# Minibinder variants against an iron ABC transporter substrate-binding protein

The binder covered a mixed surface of loops and helices on its target, an iron ABC transporter substrate-binding protein. A loop tryptophan, prolines and other nonpolar side chains lay alongside acidic residues and arginines. The 80-residue binder met this surface mainly with helix 1, supported by helix 3.

Target sequence: MLRFSRMRRVSLCLLMLAAAGAASAAQDKPLRIAVIPSVANEATEIAIAQARKQGLRVELVEFSDWVMPNIAVAEGSVDANFFQHEPFLQLFNRSRNTNLEPIAYGYSTTIGLFSKRLKRGDPVPQGARIAIPNDPVNTGRALLLLQKMGLLVLRRGDDPHASMQDIVSNPKQLALIQVEGSQSARTFDDVTASVTYTTFAKHAGIDERDGLAFDNTDPENVRRYAIRWVTTPERAQDPRLLQFIRIYQQSPEVKAKLRQLYGDLIDFPW

Starting binder: MDEFERLSERERRILAANAFSFQYMWYIAGSDDAAERVRRMIRALRERLGVSREEARELAERIARRFDPDFYELVMEEID

Structure prediction before any mutation:
Amino acid sequence: MLRFSRMRRVSLCLLMLAAAGAASAAQDKPLRIAVIPSVANEATEIAIAQARKQGLRVELVEFSDWVMPNIAVAEGSVDANFFQHEPFLQLFNRSRNTNLEPIAYGYSTTIGLFSKRLKRGDPVPQGARIAIPNDPVNTGRALLLLQKMGLLVLRRGDDPHASMQDIVSNPKQLALIQVEGSQSARTFDDVTASVTYTTFAKHAGIDERDGLAFDNTDPENVRRYAIRWVTTPERAQDPRLLQFIRIYQQSPEVKAKLRQLYGDLIDFPW
Amino acid sequence: MDEFERLSERERRILAANAFSFQYMWYIAGSDDAAERVRRMIRALRERLGVSREEARELAERIARRFDPDFYELVMEEID
């Protein structure tokens, strides 16, 4: 029976220590989460600080556009993104023939009909000029809100991808004007009302509580338009990613920060 | 005063990237008027936000060149 020499036992211990060190280094690599510019990233940074206390390192990778975060996930240059709702992801996946997966809920913000001229309860006048978003996904969201108010009828009822061509009834002959969100503040002086995000109305000096209607009164819209944690099917069960999402979702400080930033018009559909 | 004239350079670049992203989303959605939408976007970015041709080229390079050479060429034609 061969005895291990003291030198062989030391060498085996060094190999085991090297293997443990390599495993620890792999676990220390930061998760990379693609985001776009948003005040909501301040709440995500709170979760990052909390994750660090649990030994989980997370890094935000900020993109200035709404296309590259999905490309970065698809290519594996980031582990996930957190910037988009499911209807937006559906358009990207369909158009780019990708299969990116929404794996969890984030916060949900709302759109509303806002006006410098009308008060809640006022009828929308005949021939009113109504600004709406100028991207295909938020156009559909705006049309659904106007239909819910009884101002339009759409061919397919509850299709989040509705377009202007889906309008089958417009009894007040509303003039729908597609405007980029960056021009929302200037548009309010030129139109009867605008369908936009509450943050854009606030930036234009309108109290977001004074909206004429909101789409978050339907729980299905709260879930549909929540910002989603998005990754590939291959990474959907990554334990570090799921741990970070749990830290975010379970943090009272994250929710408190989001309420500070967005007021009463933010929802947490998780 | 025009609220957009008080924006920082960073804020103006973010707004330009958003506008560019919206026209790309219309393009991948199959809009029949993509060239016209791109043309109007480039004019508006230059005239209202001061976005240079170089900045518009940079956005096209980042967003489209790798994954959508046809949209990239469309944008470059309208910039030039």

Every gain, loss or lack of change described here is a computed estimate rather than a measurement, as are the structures. Each design was made from and compared with the reference, the best design up to that point.

## 1. E3Q

Binder Glu3, in the N-terminal loop, had no steady contact with the target. With glutamine there, predicted binding was about the same. Gln3 formed a hydrogen bond to target Arg186, apparently of little net value, and the edit was not kept.

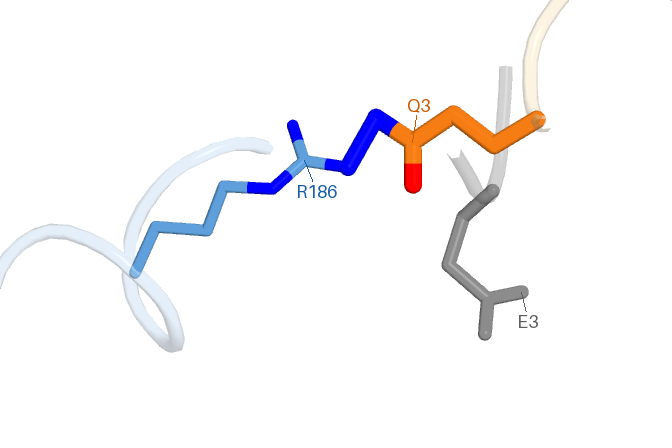
E3Q near target Arg186, with the old binder laid onto the new pose, the old side chain gray, the new one orange and target residues blue. The close-ups each come from a single predicted structure, whose polar contacts are dashed; the text goes by what most predictions agree on, which may be fewer bonds.

## 2. R48E

This edit reversed the charge of binder Arg48, a helix 2 residue without a regular target partner. It left predicted binding essentially unchanged. Glu48 hydrogen-bonded to target Gln183, perhaps merely replacing bonds to water. The starting design remained the reference.

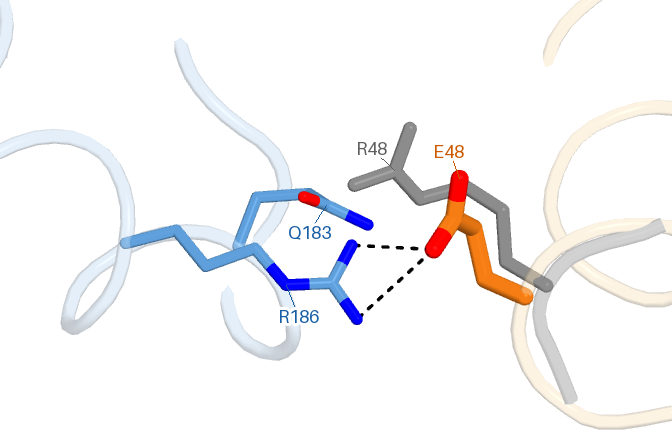
R48E with target Gln183 and Arg186.

## 3. Y24L

On binder helix 1, Tyr24 rested against target Val67 and hydrogen-bonded to target Arg96. Leucine was predicted to impair binding, so tyrosine stayed. The variant could not be placed reliably, but a shorter side chain without a hydroxyl probably could not serve both partners.

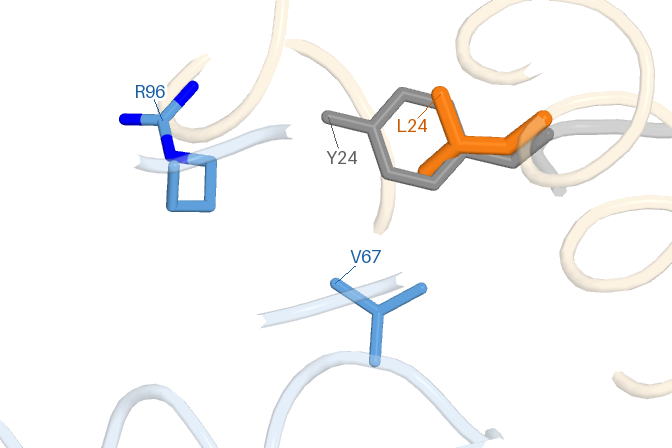
Y24L with target Val67 and Arg96.

## 4. A17G

The methyl group of binder Ala17, in helix 1, lay against the target loop at Ser64 and Asp65. Predicted binding was stronger without it, and this design became the reference. Gly17 only grazed those residues, while binder Ala29 gained contact with target Pro136. Glycine usually costs helix stability, so the benefit may have come from room for the helix to settle.

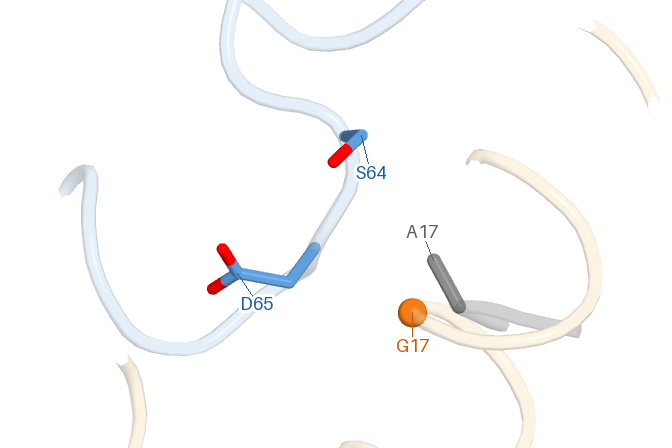
A17G with target Ser64 and Asp65.

## 5. F22I+R62V

Binder Phe22, in helix 1, contacted target Trp66, Asp135 and Glu180, while binder Arg62, in helix 3, formed a salt bridge with target Asp65. Together the edits were predicted to improve binding, and both were carried forward. Ile22 sat against target Trp66, Asn134 and Asp135, and Val62 just brushed target Asp65 and Met68. Isoleucine may have fitted between the loops better than a ring, but neither edit was tested alone.

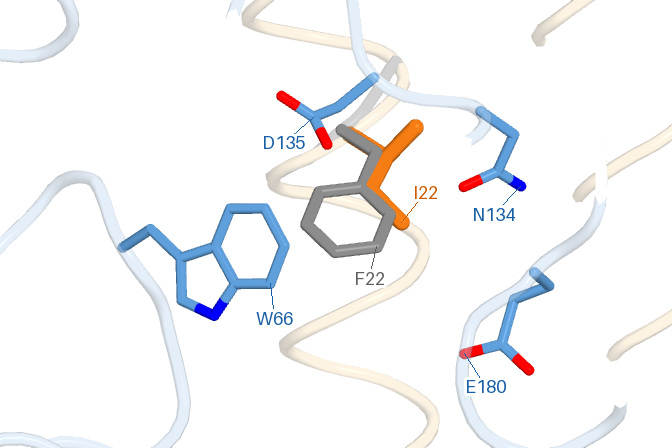
F22I with target Trp66, Asn134, Asp135 and Glu180.

## 6. N18M+F67Q

Binder Asn18, in helix 1, lay against target Trp66 and hydrogen-bonded to it. In helix 3, binder Phe67 touched target Met68, Ile71 and Glu75, with a backbone hydrogen bond to target Arg96. Replacing both made predicted binding far weaker, and the pair was dropped. No dependable pose emerged. Losing a polar anchor, aromatic packing or both could have been responsible.

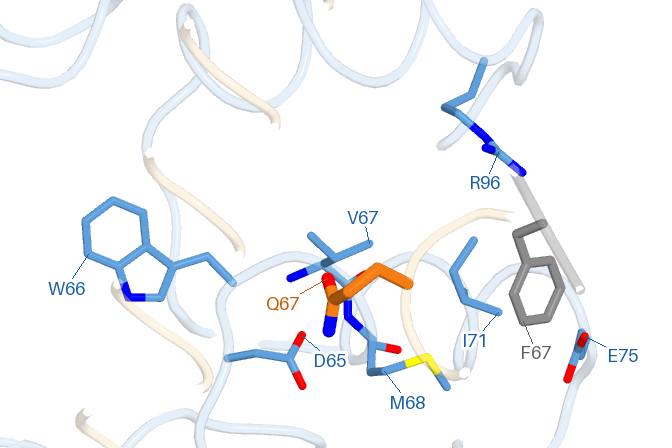
F67Q laid onto the earlier pose, with target residues including Met68, Ile71, Glu75 and Arg96.

## 7. I22H

Histidine replaced binder Ile22, which touched target Trp66, Asn134 and Asp135. The edit was predicted to impair binding and was discarded. His22 kept those neighbours and added a hydrogen bond to target Glu180, but binder Trp26 and Ile28 lost their packing against target Asn134 and Leu91, respectively. The new bond apparently did not repay the cost of fitting a polar ring here.

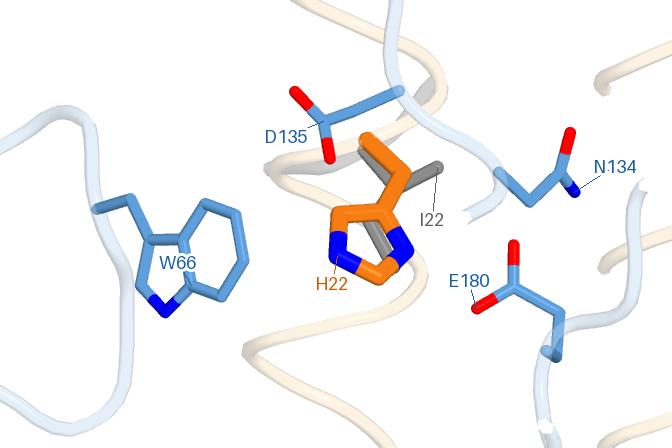
I22H with target Trp66, Asn134, Asp135 and Glu180.

## 8. W26F+R48N

Binder Trp26, in helix 1, covered target Asn134, Asp135 and Pro136 and hydrogen-bonded to the Asn134 backbone. Binder Arg48 now lay near another positive charge, target Arg186. Predicted binding was weaker with the two edits, and the reference stood.

Phe26 covered the same loop without the hydrogen bond, Asn48 had no lasting contact, and binder Met25 lost touch with target Leu91. Since position 48 had tolerated glutamate earlier, the missing indole NH seemed the likelier cause, although it was not isolated.

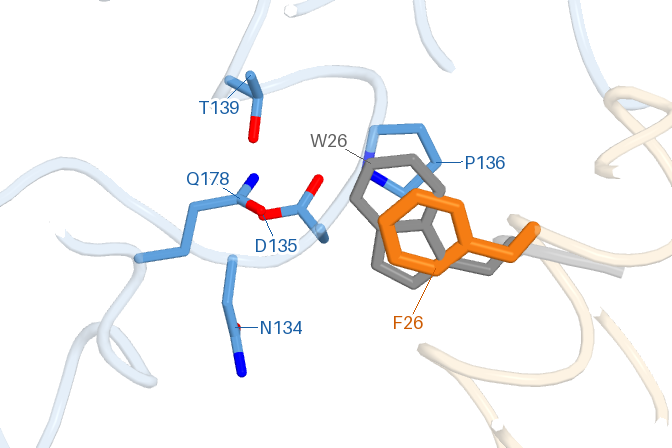
W26F with target residues including Asn134, Asp135 and Pro136.

## 9. D68Y

Binder Asp68, in the loop after helix 3, formed a salt bridge with target Arg96. Tyrosine was predicted to impair binding severely, so aspartate was retained. In a shifted pose, Tyr68 hydrogen-bonded to target Asp65 and leaned on target Val67. Binder Ile63, Arg66 and Phe67 lost their respective interactions with target Asp65, Glu75 and Ile71. The small acidic residue had probably helped position helix 3.

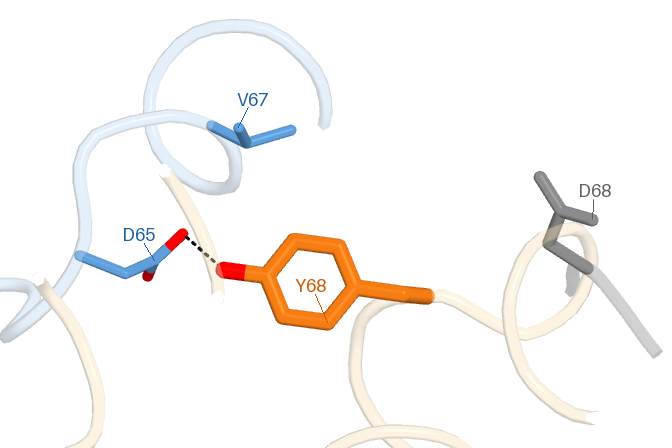
D68Y with target Asp65 and Val67, the old binder laid onto the new pose.

## 10. N18W

Binder Asn18, a hydrogen-bond partner of target Trp66, was now changed alone. Predicted binding became far weaker, and the edit was rejected. There was no trustworthy pose to inspect. Tryptophan, like the earlier methionine, is larger than asparagine and lacks its amide, suggesting that this site suited a compact polar group.

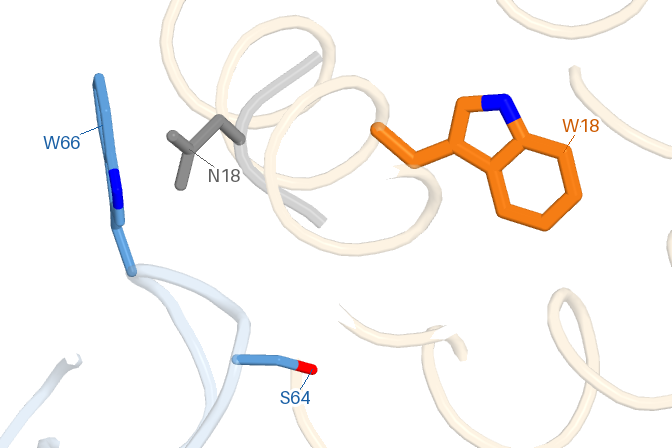
N18W laid onto the earlier pose, with target Ser64 and Trp66.

## 11. F67R

This edit put a positive charge where binder Phe67 met target Met68, Ile71 and Glu75. The result was weaker predicted binding, and phenylalanine stayed. Arg67 kept the contact with target Ile71 and the backbone bond to target Arg96, and formed a salt bridge with target Glu75. However, binder Arg66 lost its own bridge to that glutamate, and binder Ile28 lost a backbone hydrogen bond to target Ser95. The design seemed to swap one ion pair for another while giving up aromatic packing.

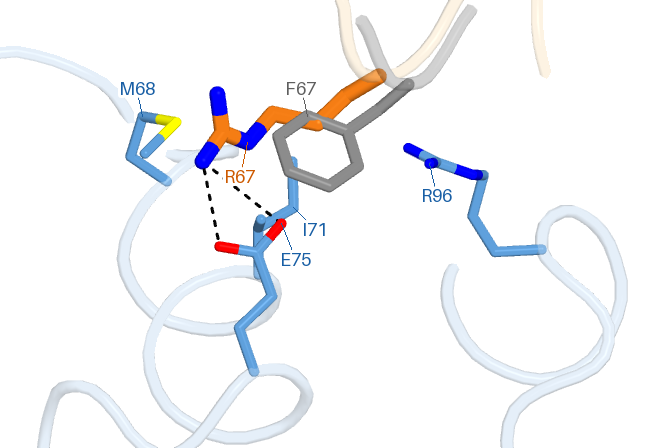
F67R with target Met68, Ile71, Glu75 and Arg96.

## 12. M25L+F67D

Binder Met25 reached from helix 1 to target Phe88, Leu91 and Pro136, while binder Phe67 still lay on target Met68, Ile71 and Glu75. The pair of edits was predicted to impair binding and was not adopted. The pose moved, with Leu25 touching target Trp66, Phe88 and Pro136 but not Leu91. Asp67 formed a salt bridge with target Arg96 but sat near target Glu75. Shorter reach at one position or charge repulsion at the other may have contributed.

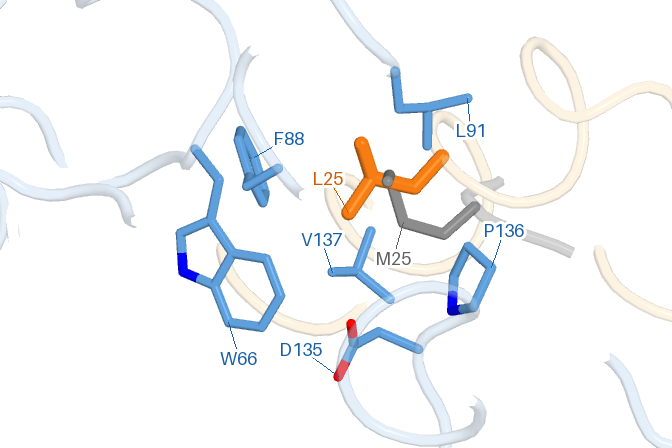
M25L with target residues including Trp66, Phe88, Leu91 and Pro136.

## 13. F4W

Binder Phe4, in the N-terminal loop, rested on target Arg186. With tryptophan, predicted binding was stronger, making this the new reference. Trp4 itself held no steady target contact, but helix 3 changed partners. Binder Arg66 traded its bridge to target Glu75 for packing against target Met68, binder Phe67 left target Ile71 for Asp65 and Val67, and binder Ile63 lost target Asp65. These contacts did not clearly explain the gain.

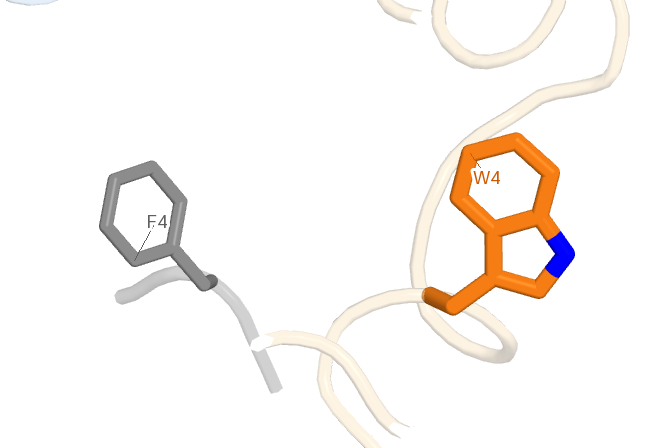
F4W, with the old binder laid onto the new pose.

## 14. F67W

Binder Phe67 now touched target Asp65, Val67 and Met68, its backbone still bonded to target Arg96. Enlarging the ring made little difference to predicted binding, and the reference was kept. Trp67 preserved all these contacts, and binder Arg66 regained its bridge to target Glu75. Either aromatic side chain appeared to suit this patch.

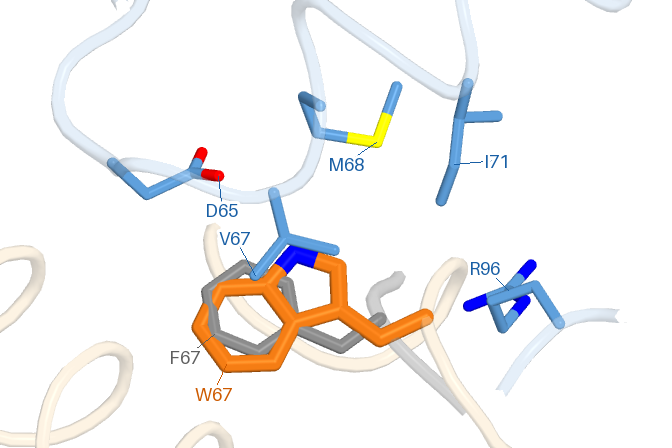
F67W with target Asp65, Val67, Met68, Ile71 and Arg96.

## 15. R10M+R37Q

Binder Arg10, in helix 1, formed a salt bridge with target Glu62, and binder Arg37, in helix 2, hydrogen-bonded to target Gln178. Replacing both was predicted to impair binding greatly, so the arginines stayed. Neither new residue found a steady partner, and the pose shifted, rearranging the contacts of helix 3. One or both arginines probably helped orient the binder.

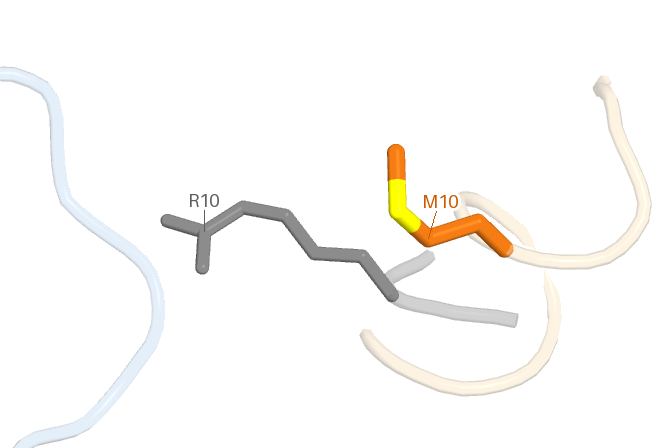
R10M, with the old binder laid onto the new pose.

## The final design and what the target favors

Design 13 was the best overall. It carried F4W+A17G+F22I+R62V, and its predicted binding was far stronger than that of the start, with a confidently modelled interface.

Final binder: MDEWERLSERERRILAGNAFSIQYMWYIAGSDDAAERVRRMIRALRERLGVSREEARELAEVIARRFDPDFYELVMEEID

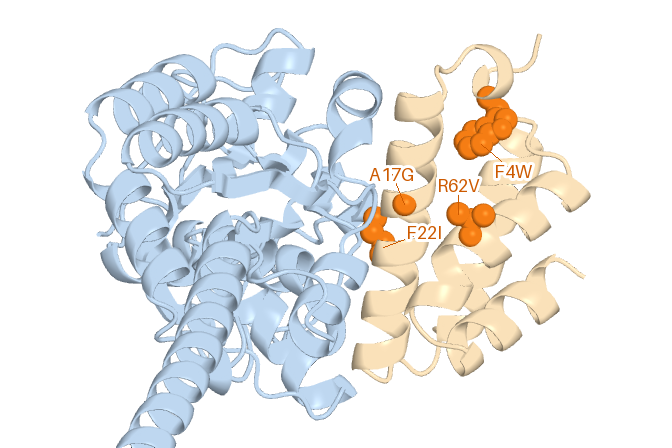
The final complex, with the target pale blue, the binder pale orange and side chains that differ from the start as orange spheres.

The predictions favored a binder whose helix 1 fitted closely around target Trp66, with glycine at 17, small hydrogen-bonding Asn18 and nonpolar Ile22. Binder Tyr24 spanned target Val67 and Arg96. Binder Met25 reached the nonpolar patch at target Phe88 and Leu91, and binder Trp26 bonded to the target Asn134 backbone, though both were tested only in paired edits. Binder Ile14, Ser21 and Ile28 also made contacts but were never varied.

Elsewhere on the binder, the predictions favored an aromatic ring at 67, aspartate at 68, keeping the Arg10 and Arg37 pair and, for unclear reasons, tryptophan at 4. They argued against bulk at 18 or 68, histidine at 22, leucine at 24 and charge at 67. A new hydrogen bond or salt bridge was not in itself enough to strengthen predicted binding.